An arginine on a helix of the target, a Mth938-like domain-containing protein from Alphaproteobacteria, offered an antibody several things to hold: a positive charge, a long aliphatic stem and an accessible backbone. Binding effects and structures described here were computed, and none came from experiment.

Target: MTTPTDKTLPMPDPSERQVIQSYGDGGFRVSNVRHDGAIIVTASRTVAWADAAVAALAPETMAEEIDVLVIGCGTRATFVTPAIRETFKRRGVALEVADTPAACRTYNILLSEGRRVAAALLPVP

Starting Fv: VH: EVQLVESGGGLVKPGGSLRLSCAASGFTFSKHNMHWVRQAPGKGLEWVSSILSIGGETYYADSVKGRFTISRDNSGNSLFLQMNSLRVEDTAVYYCARAKLEKKGGEWETRIDNWGQGTLVTVSS VL: QSVLTQTPSASGTPGQRVTISCSGSRSIDIGESAYWFQQFPGAAPQLLIYRGDERHSGVPARFSGSKSDTSASLAISGLRSEDEAHYYCAALDLSQNGYVFGGGTKVTVL

The two are predicted to dock like this:
Amino acid sequence: MTTPTDKTLPMPDPSERQVIQSYGDGGFRVSNVRHDGAIIVTASRTVAWADAAVAALAPETMAEEIDVLVIGCGTRATFVTPAIRETFKRRGVALEVADTPAACRTYNILLSEGRRVAAALLPVP
Amino acid sequence: EVQLVESGGGLVKPGGSLRLSCAASGFTFSKHNMHWVRQAPGKGLEWVSSILSIGGETYYADSVKGRFTISRDNSGNSLFLQMNSLRVEDTAVYYCARAKLEKKGGEWETRIDNWGQGTLVTVSS
Amino acid sequence: QSVLTQTPSASGTPGQRVTISCSGSRSIDIGESAYWFQQFPGAAPQLLIYRGDERHSGVPARFSGSKSDTSASLAISGLRSEDEAHYYCAALDLSQNGYVFGGGTKVTVL
């Protein structure tokens, strides 16, 4: 487990990374652990997404350095305002916005490619 | 020395099935994403399917989705492609390819760096 | 379906510089995932460039890549007769969570 303040620690070895295995019934299974409700996933950890609102996302929400944030908007992809995109762009973070099922798969493939990726995911039924 | 050897190609009638194998050696097979890529005679390369090392998730080109199934046996160092409901347009040389995952400068990255010599699948009445 | 567009052919004489290009939509992650492969007749493809501009181990320095968000280029300087081959770009398409290949460029050495 890495501390939230140590951004120089190396990304976990591939077998230890947080992989999204399933979604539905208002939650997610990530690396064999069930999480109810909205979550934020990075390679090293999965935590509850307290605000559960795309409008509240800021680079500080991730608590580690990333190059890509994948946003799962629930059952349908929704609009992300230019202001939010610009805030992340100024920190060097690309945004990928999709419905939650697509976002989970995009997170997994980017993670498998060695990318510094996080996912902010609203649940689906 | 990395080696990838495809087998299982042959002549099959439309609607038939074939199972391709790719035997891998010279690397830790279980740690690498693997791909099938095909090339119709006189044509370009076409991605067919991928299987991730992390989580075992599978991805397919639209042209084969629902008909082809990629799988792997990590203890046997083998990649497979089950091809059902074959069509004349599936006629191609099928290559397996390795995505090497390695740490460079403290960061993980991947690259598709090794290909087998291919196995020919001919779908013809 | 997403498409990577390549020039179908390019030619040069020995010693010249040849540049070929590959472009696609924003959903194709060219800037961080683009590959260039070389393929001789009857042979499997071989990796030249990954991540748009990183040279694979053992590839001569006369092969170089450059990139932007939506395009990649492969340059062959000091063209040699053994460079006559097909060249393919490929990249990860995030809209489909899969790879896409360009149609290929035949390089002819005159």

Numbering is sequential along each chain. The arginine, target R105, lay against CDR-H2, while CDR-H3 covered target P14, CDR-L3 met the helix from T106 to E113, and CDR-L1 reached target R115. Each trial altered the best design so far, called the parent sequence.

The first trial, VH Y59V with VL Y99H, was predicted to impair binding. VH Y59 had rested against target R105 and I109 and hydrogen-bonded to the R105 backbone, whereas valine kept only I109. VL H99 lost the tyrosine's hydrogen bond to target E113. Both replacements probably lacked reach.

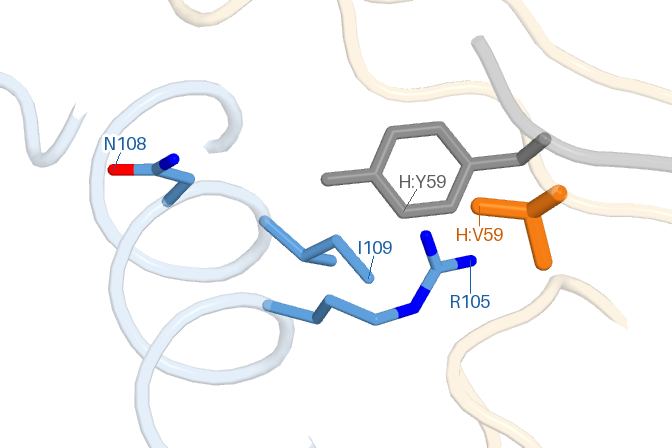
VH Y59V near target R105 and I109, with the old side chain gray, the new one orange and target residues blue. Throughout, dashed lines are the polar contacts of just the one model drawn; the text counts only contacts that most of the models share.

VL D29V/N97S was predicted to impair binding severely. The aspartate had formed a salt bridge with target R115, and the asparagine had hydrogen-bonded to target T106 while touching I109. The variant could not be placed reliably, so its contacts were unknown, although valine cannot form a salt bridge.

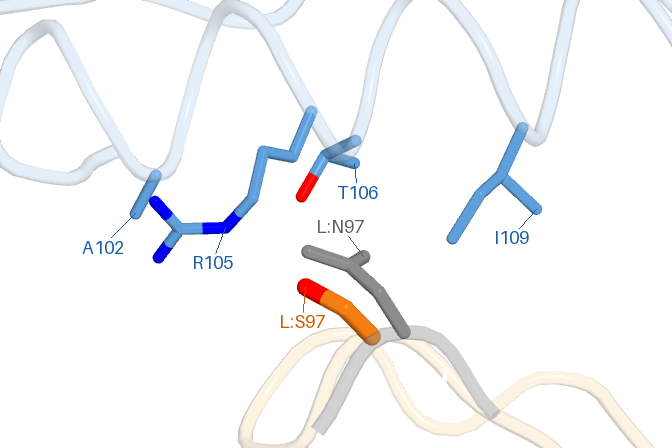
VL N97S beside target T106 and I109.

Pairing VH Y59W with VL L94I also caused a large predicted loss of binding. No dependable arrangement emerged. The bulkier indole may have fitted poorly at target R105, or the branched isoleucine may have disturbed the leucine's site against target E96 and L110.

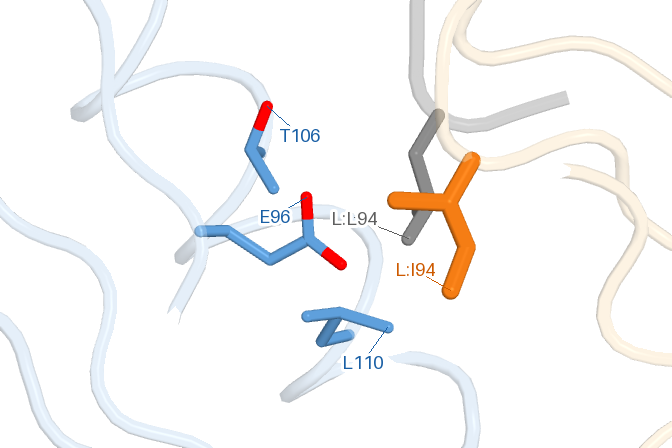
VL L94I near target E96 and L110.

VH L101Y with VL N97L was predicted to improve binding and became the parent sequence. The tyrosine retained leucine's contact with target P14, reached G114 and hydrogen-bonded to R17. VL L97 gave up the hydrogen bond to target T106 and contact with I109, and lay against R105 and T106, whose aliphatic portions can suit a nonpolar neighbor. Either substitution could have supplied the gain.

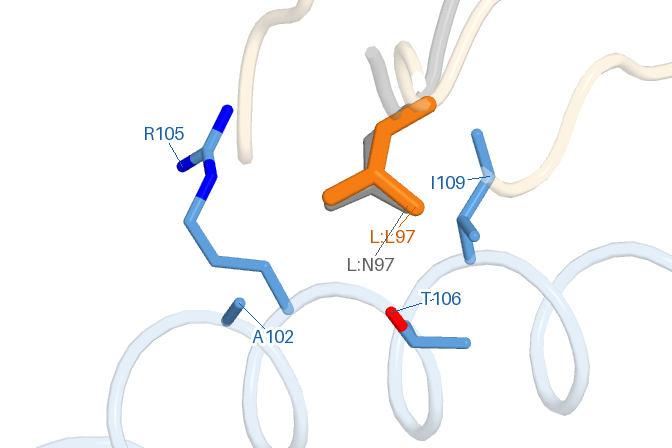
VL N97L among target R105, T106 and I109.

The next trial combined VH W108Y with VL D29I/L97K/Y99T, and predicted binding fell sharply. In the parent sequence, the tryptophan covered target M11 and P14, while the VL residues engaged target R115, R105, T106 and E113. The new complex was too uncertain to read, but a lost salt bridge and a lysine near target R105 were plausible liabilities.

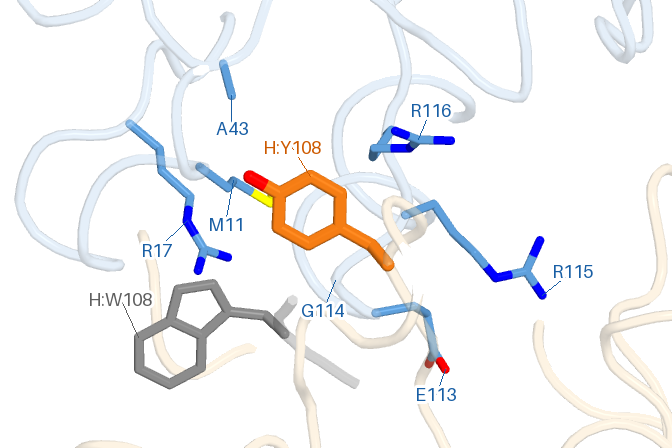
VH W108Y, overlaid on the parent sequence's pose, near target M11, R17 and G114.

VH Y59D/W108F/T110Y with VL L94N was likewise predicted to impair binding greatly. The original residues had touched much of the site, including target R105, P14, E113 and L110. Without a trustworthy new structure, lost nonpolar surface could not be distinguished from crowding by VH Y110.

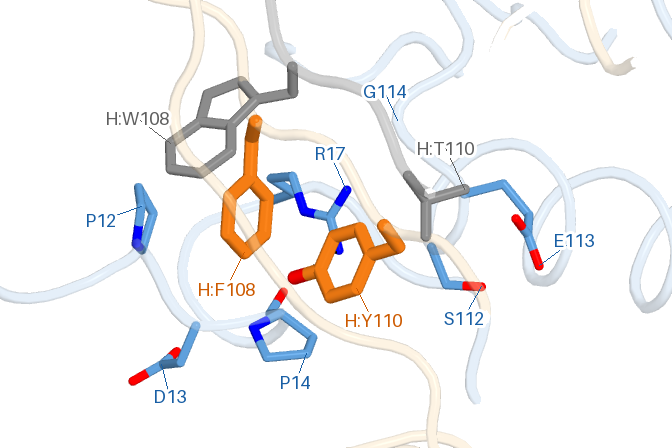
VH W108F/T110Y around target P14, R17 and E113.

VH Y59Q/Y101Q left predicted binding about unchanged. VH Q59 kept only target I109, and VH Q101 kept only the hydrogen bond to target R17. The antibody shifted, bringing VH W108 off target P14 and onto S15 and R17, and VL L92 onto target I109. These gains may have offset the losses, but the parent sequence stayed.

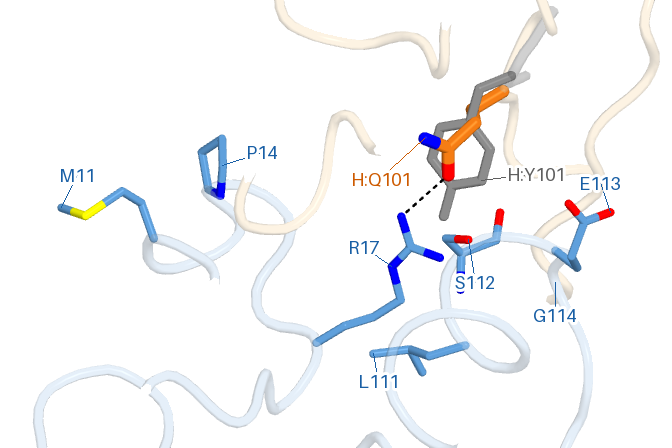
VH Y101Q near target P14, R17 and G114.

With VH Y59H and VL L94I/L97V/Y99F, computed binding again held level, and nothing was carried forward. Histidine, like tyrosine, offered a polar ring that touched target R105 and I109 and hydrogen-bonded to R105. The VL substitutions shed contacts with target L110 and T106 and the hydrogen bond to E113, while VL L92 gained target I109. That hydrogen bond thus appeared dispensable in this combination.

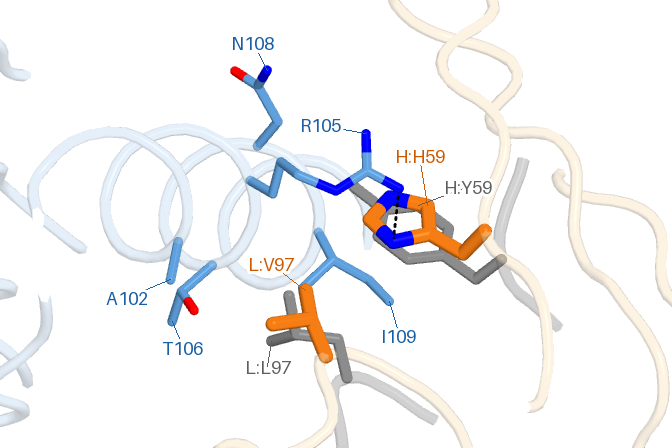
VH Y59H and VL L97V around target R105, T106 and I109.

VH E57D with VL D29E was predicted to improve binding, and both entered the parent sequence. The shorter VH D57 kept its hydrogen bond to target N108 but lost the packing and salt bridge with R105. The longer VL E29 still paired with target R115, though it approached the like-charged E96. VH W108 gained contact with target R17, but overall the contacts did not clearly explain the improvement.

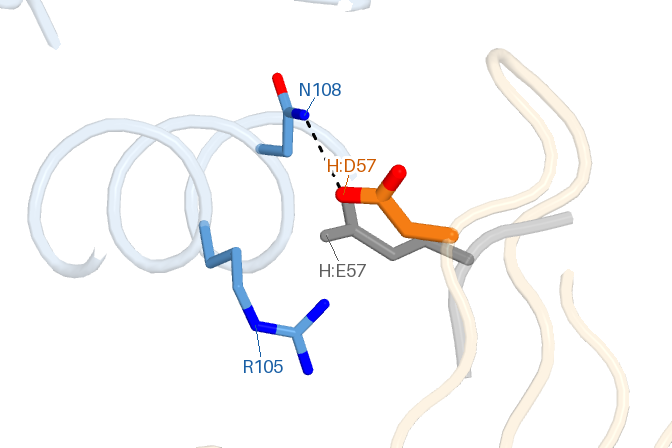
VH E57D beside target R105 and N108.

A trial of VH A99Q/Y101L with VL E32Y/E54K improved predicted binding further and supplied the next parent sequence. Where alanine had made no steady contact, VH Q99 rested on target E113 and hydrogen-bonded to it, an amide being a natural donor to a carboxylate. The restored VH L101 kept target P14 but gave up R17 and G114. VL Y32 lay against target R115 without the former salt bridge, and VL position 54 made no lasting contact either way. The new hydrogen bond was a plausible contributor, though it was not tested alone.

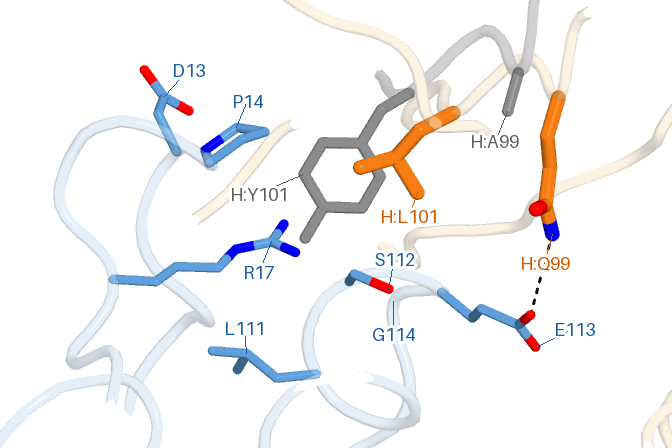
VH A99Q/Y101L near target P14, R17 and E113.

VH N33H/D57Y was predicted to impair binding heavily. Hydrogen bonds to target S112 and N108 gave way to simple packing, and the antibody moved, pulling VH I54 and L101 off target P14 and VH L52 off target I109. Rings were perhaps too bulky where small polar groups had fitted.

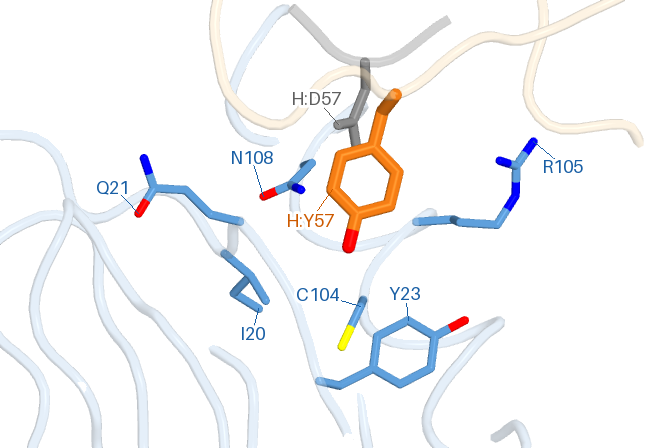
VH D57Y near target Y23, R105 and N108.

For VH Y59D with VL L92T, the prediction was much weaker binding. VL L92 had only grazed target I109, L110 and E113, whereas VH Y59 had held target R105 and I109. No reliable complex resulted, but the chance of pairing aspartate with arginine evidently did not rescue this combination.

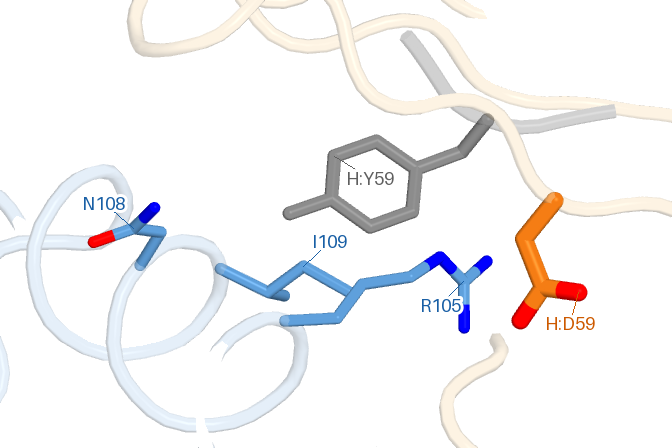
VH Y59D beside target R105, N108 and I109.

VH Y59K with VL L94F was also predicted to impair binding substantially. Lysine retained target I109 but lost R105, possibly through charge repulsion, and phenylalanine retained target L110 but lost E96. Despite a few gains elsewhere, VH D57 lost its hydrogen bond to target N108, and VH I54 and L101 left target P14.

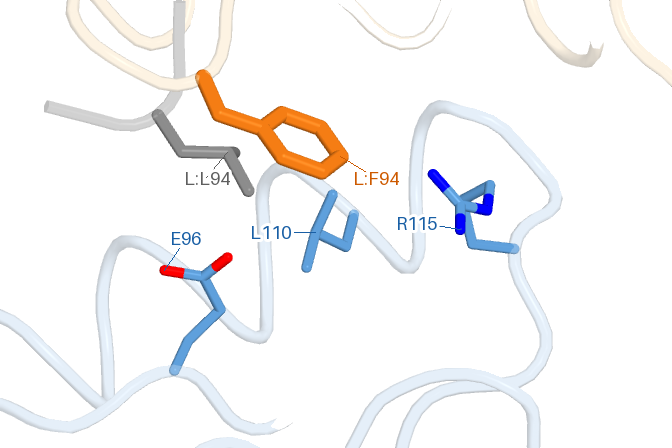
VL L94F near target E96, L110 and R115.

VH L101I with VL L97G produced a steep drop in predicted binding. Isoleucine, which branches closer to the backbone than leucine, no longer covered target P14, and VH I54 lost it too. Glycine had no side chain to lay against target R105 and T106. Both patches probably suffered.

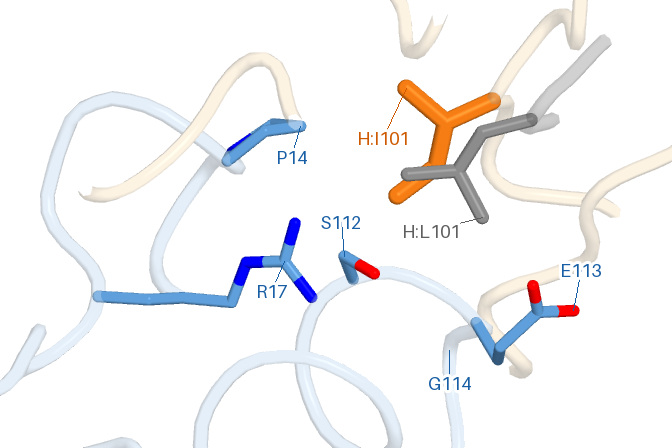
VH L101I near target P14, R17 and S112.

The best design came from the tenth trial and was predicted to bind far better than the start, with a confidently modelled interface. It carried VH E57D/A99Q and VL D29E/E32Y/E54K/N97L.

Final Fv: VH: EVQLVESGGGLVKPGGSLRLSCAASGFTFSKHNMHWVRQAPGKGLEWVSSILSIGGDTYYADSVKGRFTISRDNSGNSLFLQMNSLRVEDTAVYYCARQKLEKKGGEWETRIDNWGQGTLVTVSS VL: QSVLTQTPSASGTPGQRVTISCSGSRSIEIGYSAYWFQQFPGAAPQLLIYRGDKRHSGVPARFSGSKSDTSASLAISGLRSEDEAHYYCAALDLSQLGYVFGGGTKVTVL

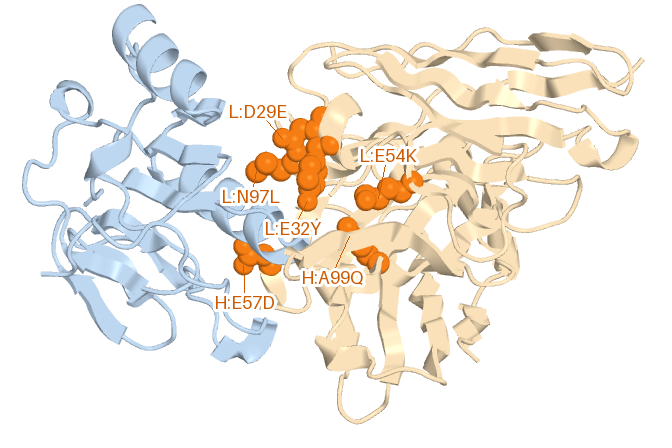
The final complex, with the target pale blue, the binder pale orange and side chains that differ from the start as orange spheres.

The predictions favored a binder that gripped the target helix and its neighboring loops together. Around target R105, T106 and I109, this meant a polar ring at VH 59 and leucine at VL 97, although glutamine at the former and valine at the latter were tolerated in combinations. Hydrogen-bonding side chains at VH 33, 57 and 99 suited target S112, N108 and E113, respectively, and an acid at VL 29 suited target R115. Target P14 was best covered by VH I54, VH W108 and leucine or tyrosine at VH 101.

Because substitutions came in groups, the warnings applied to combinations. The predictions disfavored those with a charge at VH 59, rings at VH 33 and 57, a nonpolar residue at VL 29, or a tiny or positive residue at VL 97, as well as those that drew both VH I54 and L101 away from target P14.